Q: The target is a WYL domain-containing protein from Chloroflexota: MEYQAYLLRLIGDQMNLPPLQKVALQPGISSVYRLTVRYHDRRAFDSVATARRFGRSQPTLEIVYRGLFDHRPLMLTLESARYEAFALALQKLRFDQLKDQPDLPTHGTDLWLLERAAGSFIKSLILSPELAKGSYTDLIEAIRTHIPEMLREVKA

The starting minibinder is: MKKKKKKKKKKKKLLKRKKKLAKIMRKLKKKFKVVSKLRKAVEKKFKKSKSKKLRKKIKRLKKIMNALVQRQMITDRKMTRIDREIKKL

Here is the predicted structure of the unmutated complex.
Amino acid sequence: MEYQAYLLRLIGDQMNLPPLQKVALQPGISSVYRLTVRYHDRRAFDSVATARRFGRSQPTLEIVYRGLFDHRPLMLTLESARYEAFALALQKLRFDQLKDQPDLPTHGTDLWLLERAAGSFIKSLILSPELAKGSYTDLIEAIRTHIPEMLREVKA
Amino acid sequence: MKKKKKKKKKKKKLLKRKKKLAKIMRKLKKKFKVVSKLRKAVEKKFKKSKSKKLRKKIKRLKKIMNALVQRQMITDRKMTRIDREIKKL
């Protein structure tokens, strides 16, 4: 799993994105979430979506596409209820205790990196949507149900 | 009949190129594992001594690991492109 972790983190590094832990340390920030999507066959641009809420303001989603728009983010607003429902869904799934999906190949499948940070806490989890079973399917459905914009494709 | 033979010949050339790339990929994966083991060993020593020399070595090893990941990504993209060309035949 170390290769897949380095691959997925390299995507964010190439976009000069701040580490999620630094985002979570900003005053007034609650839990923040980030999804990194890597398309193995390059049918779409790899993407990094960061969802956060500052204080009681409307939550935002920031999406950066690797190699597109000079890495200028697409900024979206989210309804607070959707952000809160997503947070609750991950809590009910015990996301903080879930391990990376086992037996993932290094190549030939899409890879997702899902991260949660709150204060000094950071949790990451790697999965492949094509190979997902059980709890990993439930995680995918939580994203699709509450913040499907994290999965917005821009075709290559 | 001649078009079918030409497609078969082109497919054979593409598969030969893919096999060469797969060999490169195996070497890159082995090197990544070796560098990763060394980095972990140096990190264990750094936890005890907090040496600036060890910190610099960890940074250097992480840079090598990133370079090896980039080389694997490039090789994989070339192999994927070959698979697409074969599918078109």

A: All structures and outcomes here are computed, with each change judged from a predicted interface rather than measured.

Q: The first step makes the binder replacements Arg39His, Arg77His and Arg81Gln. Arg39 pairs with the target's Glu2, while Arg77 and Arg81 sit near its Arg42. Does this damage the interface?

A: Yes, predicted binding suffers, and the start remains the template. The variant has no reliable placement, so the cause is unclear.

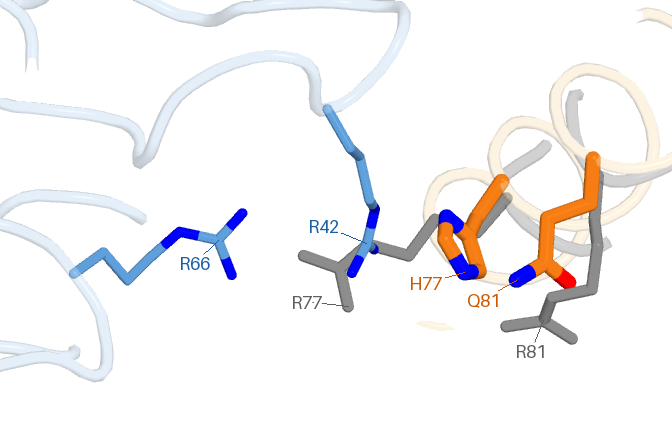
Arg77His and Arg81Gln near target Arg42 and Arg66, with old side chains gray, new ones orange and target residues blue. Each close-up shows one of several predicted models, with close polar atoms joined by dashes; the text counts only contacts that most of the models share.

Q: Arg77, on the binder's second helix, lies close to the target's Arg42 and Arg66. Is Arg77Asp a stronger or weaker binder?

A: Far stronger in the prediction, and it becomes the template. Asp77 forms salt bridges with the target's Arg38 and Arg42, probably turning repulsion into attraction.

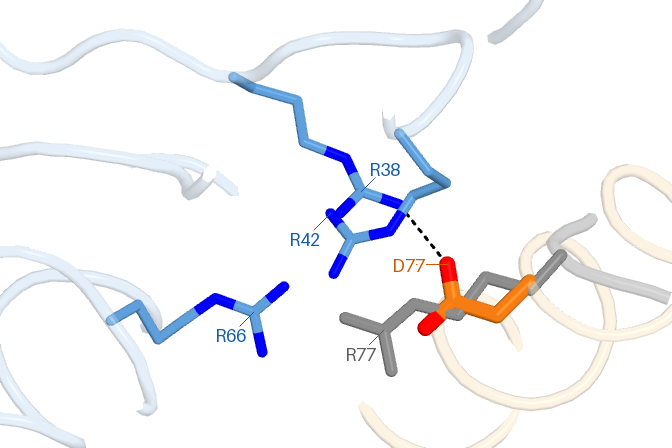
Arg77Asp with target Arg38, Arg42 and Arg66.

Q: Next come Val69Thr, Gln70Leu and Asp77Tyr. Val69 nestles among the target's Tyr3, Tyr6, Leu7 and Leu10, Gln70 touches its Leu10, and Asp77 holds those bridges. Is binding tightened or loosened?

A: Greatly loosened, by the look of the model, which finds no trustworthy arrangement. Losing the acid and putting a hydroxyl in a greasy patch could both hurt.

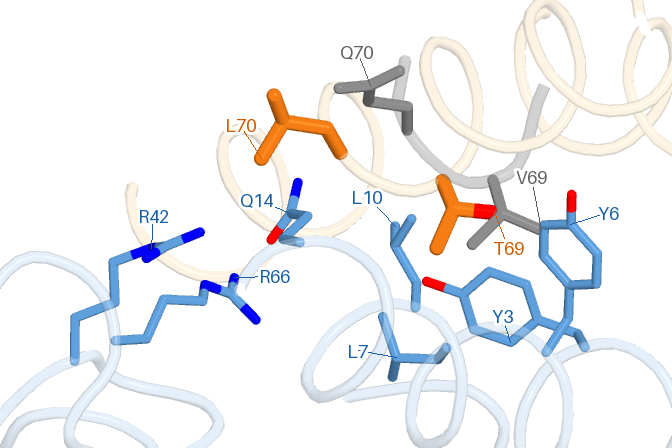
Val69Thr and Gln70Leu with target Tyr3, Tyr6, Leu7 and Leu10.

Q: Would Met25Gln, Lys40Arg and Asn66Gly mature affinity? Met25 grazes the target's His107, Lys40 pairs with its Glu2, and Asn66 rests on its Tyr6.

A: No, predicted affinity erodes. Gln25 hydrogen-bonds to His107 and Arg40 keeps the bridge, but Gly66 scarcely reaches Tyr6. Glycine may cost both packing and helix stability.

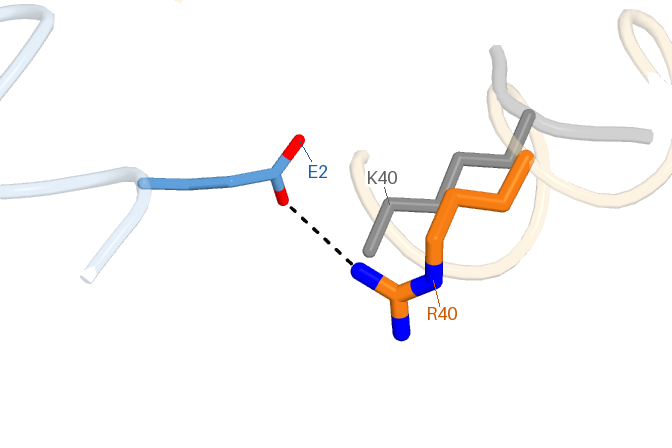
Lys40Arg with target Glu2.

Q: Phe32, on the binder's first helix, lies against the target's Glu2, Tyr3 and Tyr6. Does Phe32Tyr undermine the template?

A: Yes, severely, in the prediction. Tyr32 hydrogen-bonds to Tyr3's backbone but leaves Glu2 and Tyr6. Accommodating the hydroxyl may pull the ring out of place.

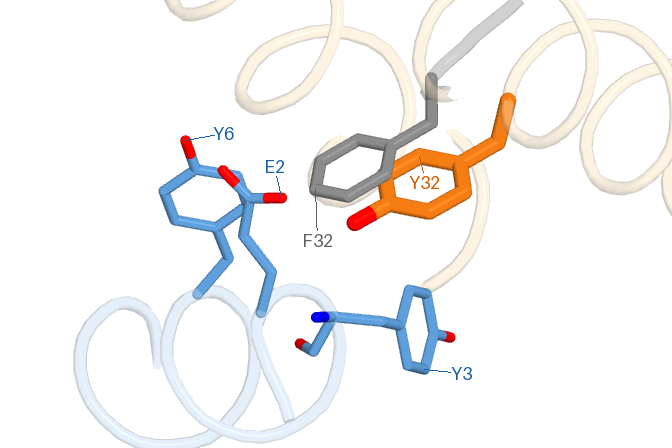
Phe32Tyr with target Glu2, Tyr3 and Tyr6.

Q: Do Ala22Leu, Phe32Trp and Asn66Asp damage the interface? Ala22 has no steady partner, Phe32 sits as before, and Asn66 touches the target's Tyr6.

A: No, predicted binding benefits, and all three enter the template. Trp32 keeps the old ring's partners, Asp66 hydrogen-bonds to the target's Tyr6 and touches its Leu10, and Leu22 stays uninvolved. Fuller packing may help, though no single replacement can be credited.

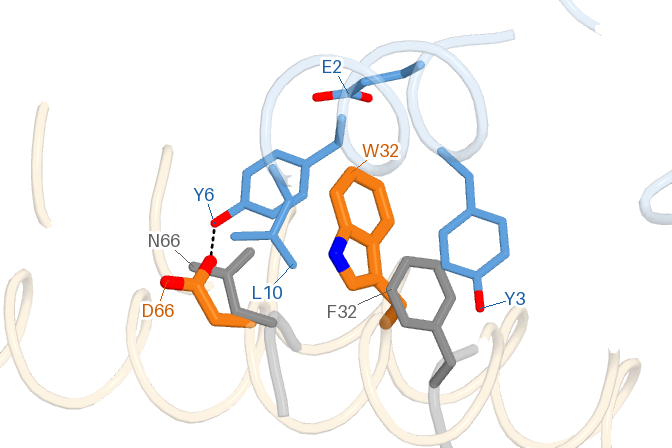
Phe32Trp and Asn66Asp with target Glu2, Tyr3, Tyr6 and Leu10.

Q: Lys18 has no steady contact, Leu68 brushes the target's Tyr3, and Arg84 hydrogen-bonds to its Asp41 backbone. Is the Lys18Glu, Leu68Ala, Arg84Glu variant stronger or weaker?

A: Neither: it is predicted about on par, so the template stays. Glu84 loses the bond and the others contribute little, suggesting these positions are peripheral.

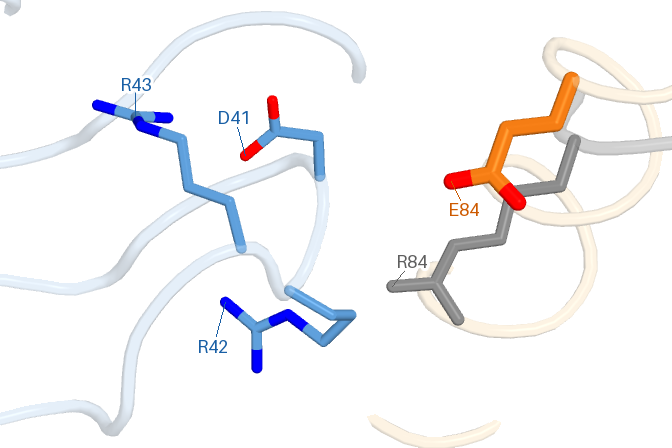
Arg84Glu with target Asp41, Arg42 and Arg43.

Q: Leu22 has no steady partner, and Lys29 leans on the target's Tyr3. Do Leu22Asp and Lys29Arg tighten or loosen binding?

A: They loosen it sharply, going by the model. Arg29 touches the target's Tyr3 and Thr106, Asp22 finds no partner, and binder Met25 leaves the target's His107. These shifts hardly explain so large a drop.

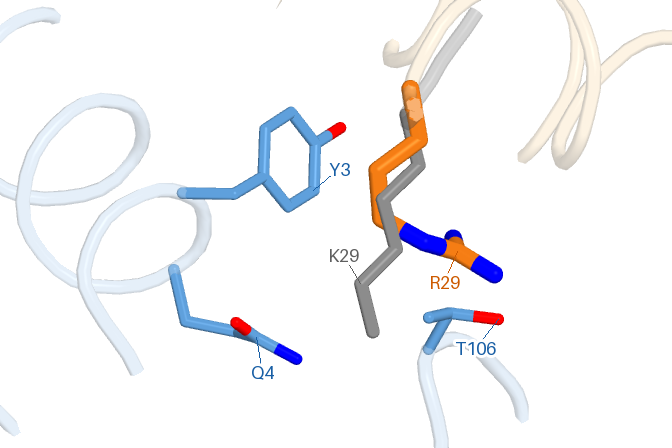
Lys29Arg with target Tyr3, Gln4 and Thr106.

Q: Would Leu22Ser, Lys40Leu and Thr80Ala mature affinity? Lys40 bridges to the target's Glu2, and Thr80 meets its His40 backbone, Asp41 and Arg42. Leu22 is unpartnered.

A: No, predicted affinity erodes steeply. Ser22 and Leu40 make no steady contact, and Ala80 keeps only Arg42. The lost polar links at both ends of the site may be responsible.

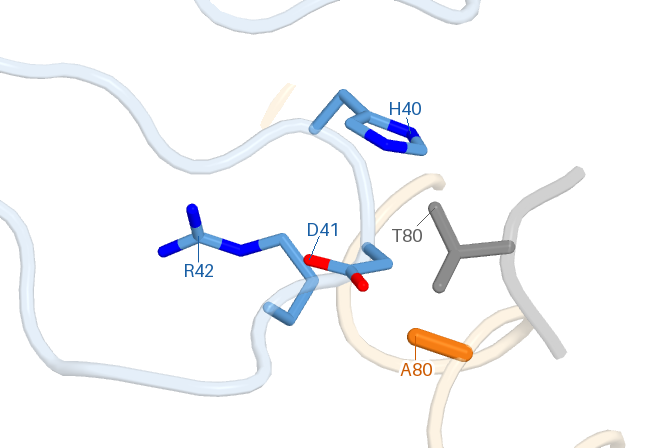
Thr80Ala with target His40, Asp41 and Arg42.

Q: Do Lys29Arg, Arg39Pro and Arg84Phe undermine the template? The old residues respectively touch the target's Tyr3, graze its Glu2 and bond to its Asp41 backbone.

A: Yes, heavily, in the prediction, and no dependable pose emerges. Proline may disrupt the first helix, though Arg29 also features in an earlier setback.

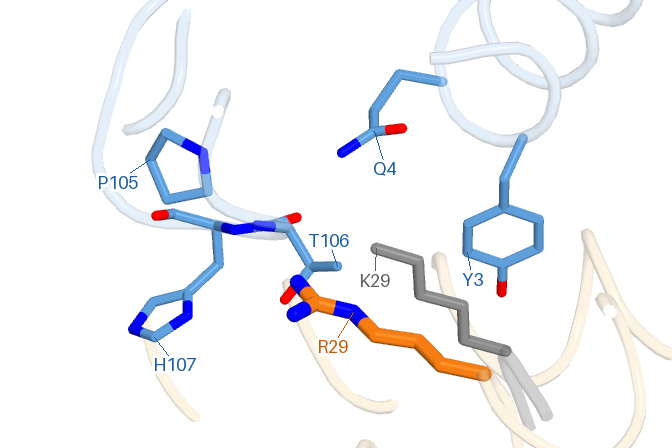
Lys29Arg, laid onto the template's pose, near target Tyr3, Thr106 and His107.

Q: Met25 rests on the target's Thr106 and His107, Ser36 bonds to its Glu2, and Asp76 pairs with its Arg38. Do Met25Ile, Ser36Asp and Asp76Ala damage the interface?

A: Yes, predicted binding suffers badly, with no convincing placement. Plausibly Asp36 repels Glu2 while Ala76 forfeits a salt bridge.

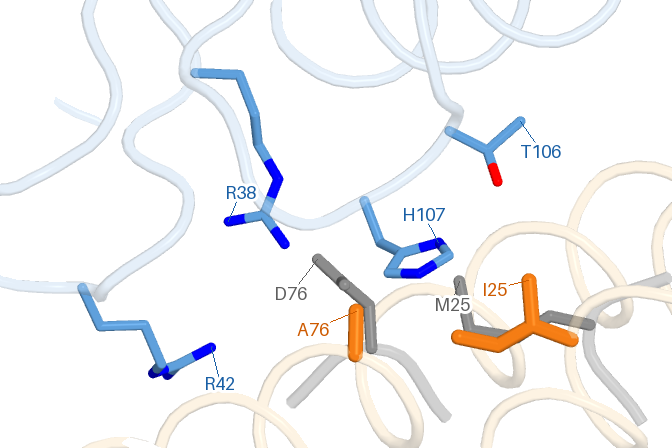
Asp76Ala and Met25Ile with target Arg38, Arg42, Thr106 and His107.

Q: Lys18 lacks a partner, while Asp66 bonds to the target's Tyr6 and touches its Leu10. Is Lys18Arg with Asp66Glu stronger or weaker?

A: Much weaker, as modelled. Glu66 loses the hydrogen bond and nears the target's Asp13, while Arg18 nears its Arg42. Either like-charge encounter could be costly.

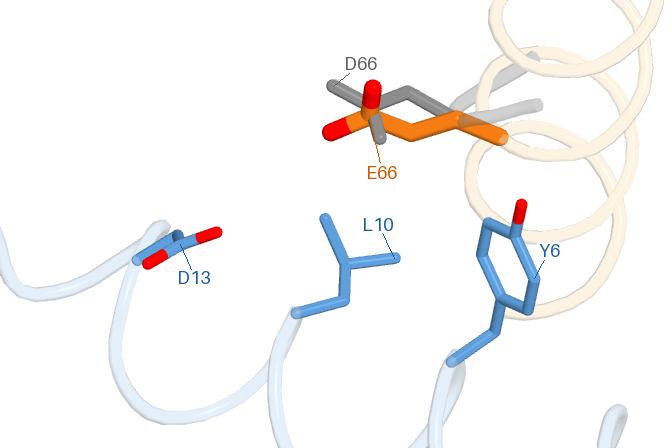
Asp66Glu with target Tyr6, Leu10 and Asp13.

Q: In this template Arg39 only skims the target's Glu2. Does Arg39Asn tighten or loosen binding?

A: Seemingly neither, in the model, and Arg39 stays. Asn39 has no steady contact, so the arginine appears dispensable here.

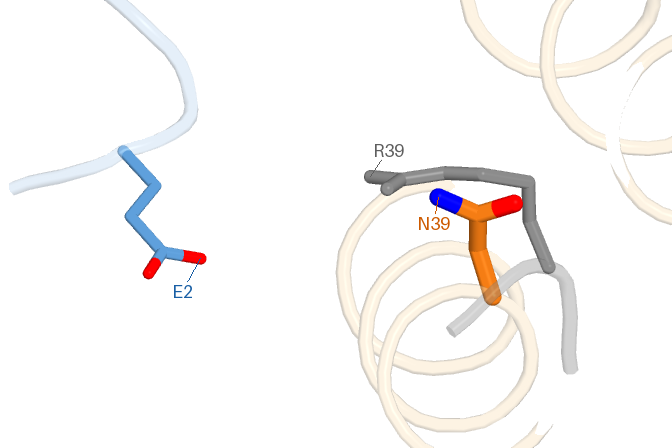
Arg39Asn with target Glu2.

Q: Lys29 and Gln72 both touch the target's Tyr3, Gln72 with a hydrogen bond. Would Lys29Glu and Gln72Asp mature affinity?

A: Yes, predicted affinity improves, and both join the template. They keep their hold on Tyr3, while Glu29 hydrogen-bonds to the target's Thr106 and Asp72 to its His107. Together they seem to tie both binder helices to that loop.

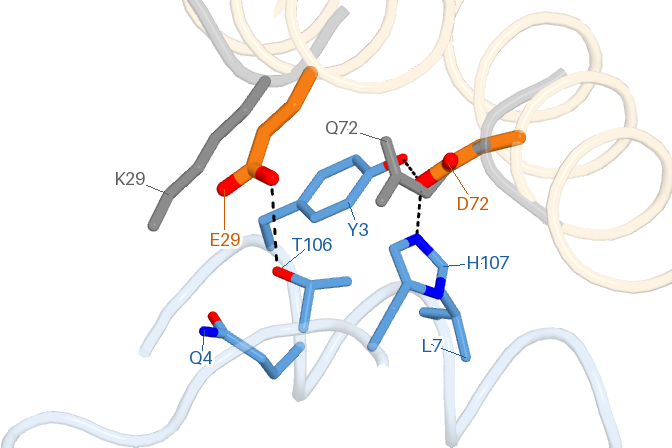
Gln72Asp and Lys29Glu with target Tyr3, Thr106 and His107.

Q: Do Glu29Asn, Asp66Glu and Asp76Leu undermine that? Glu29 bonds to the target's Thr106, Asp66 to its Tyr6, and Asp76 to its Arg38, Arg42 and His107.

A: Yes, the predicted loss is large. Asn29 disengages, Glu66 merely rests on Tyr6, and Leu76 hardly reaches the target. Dismantling this polar network is the likely cause.

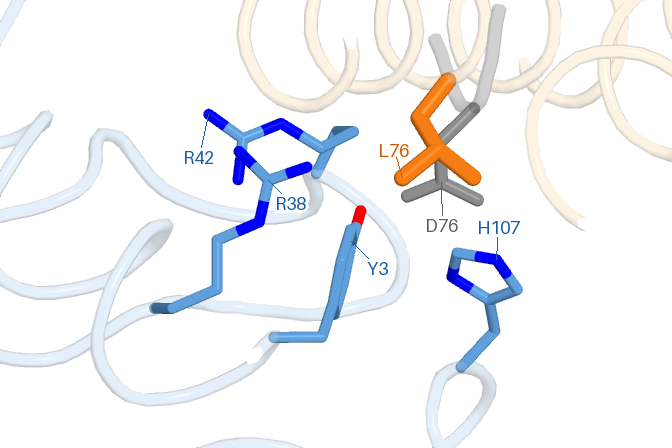
Asp76Leu with target Tyr3, Arg38, Arg42 and His107.

Q: Do Glu29Lys, Asp72Gln and Asp77Arg damage the interface? These acids engage the target's Thr106, His107 and Arg42, respectively.

A: Yes, predicted binding falls a long way. Lys29 only touches Thr106, Gln72 trades His107 for Thr106's backbone, and Arg77 again faces Arg42. Undoing earlier gains this way supports a preference for acids here.

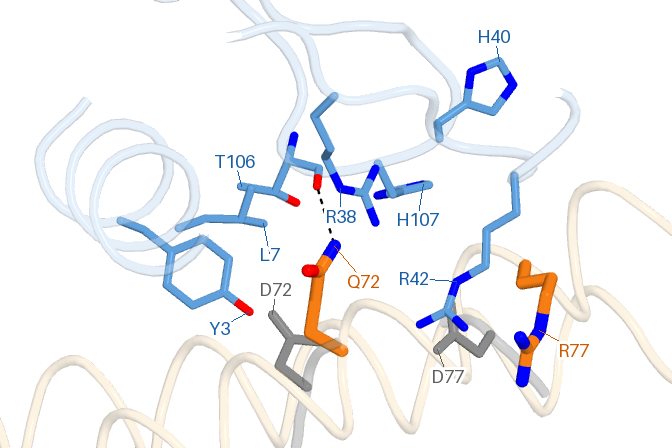
Asp72Gln and Asp77Arg with target Tyr3, Arg38, Arg42 and His107.

Q: Met25 lies against the target's His107. Is Met25Phe stronger or weaker?

A: Far weaker, by prediction. Phe25 still touches His107, but binder Asp72 loses that histidine and binder Asp76 loses the target's Arg42. The rigid ring may disturb the neighbouring network.

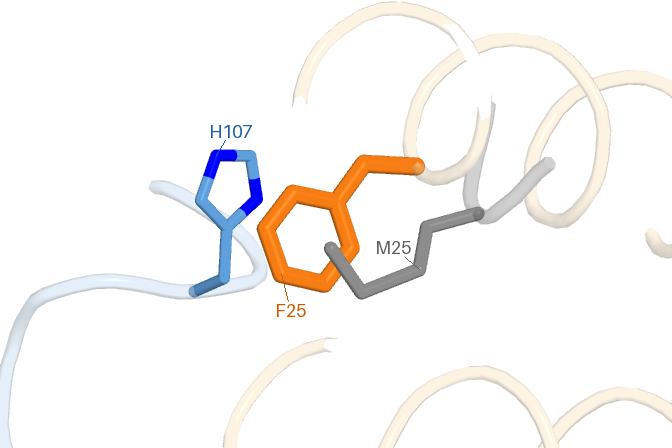
Met25Phe with target His107.

Q: Met25 touches the target's His107, Trp32 covers its Glu2, Tyr3 and Tyr6, and Asp72 bonds to its Tyr3 and His107. Do Met25Gln, Trp32Phe and Asp72His tighten or loosen binding?

A: They loosen it greatly, by the look of the model. Phe32 keeps the same partners, but Gln25 and His72 both let go of His107, which may account for the drop.

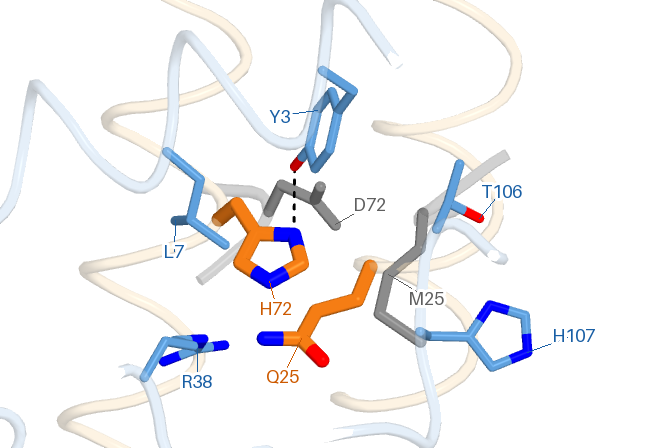
Asp72His and Met25Gln with target Tyr3, Thr106 and His107.

Q: Which design is best overall?

A: The template carrying Ala22Leu, Lys29Glu, Phe32Trp, Asn66Asp, Gln72Asp and Arg77Asp. It has a confident modelled interface and is predicted to bind far better than the start: MKKKKKKKKKKKKLLKRKKKLLKIMRKLEKKWKVVSKLRKAVEKKFKKSKSKKLRKKIKRLKKIMDALVQRDMITDDKMTRIDREIKKL

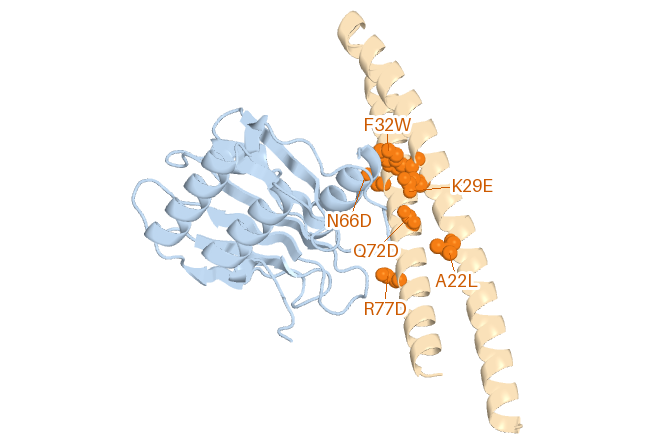
The final complex, target pale blue and binder pale orange, with changed side chains as orange spheres.

Q: What does this target want from a binder?

A: The predictions favor acids at binder positions 76 and 77, facing the target's Arg38 and Arg42, with Asp77 the clearest single gain. They also favor Glu29, Asp72 and a flexible Met25 beside the target's Thr106 and His107. Over its Tyr3, Tyr6, Leu7 and Leu10, the favored packing comes from binder Trp32 and Val69, with a short Asp66 bonding to Tyr6. Binder Ser36 and Lys40 hold the target's Glu2, and Thr80 meets the loop around its Asp41, while binder positions 39 and 84 look more forgiving.

On the binder, the predictions argue against arginine at 77, tyrosine at 32 and phenylalanine at 25. Less certainly, since they come with other replacements, they also disfavor glutamate or glycine at 66, arginine at 29, proline at 39 and losing the acid at 76.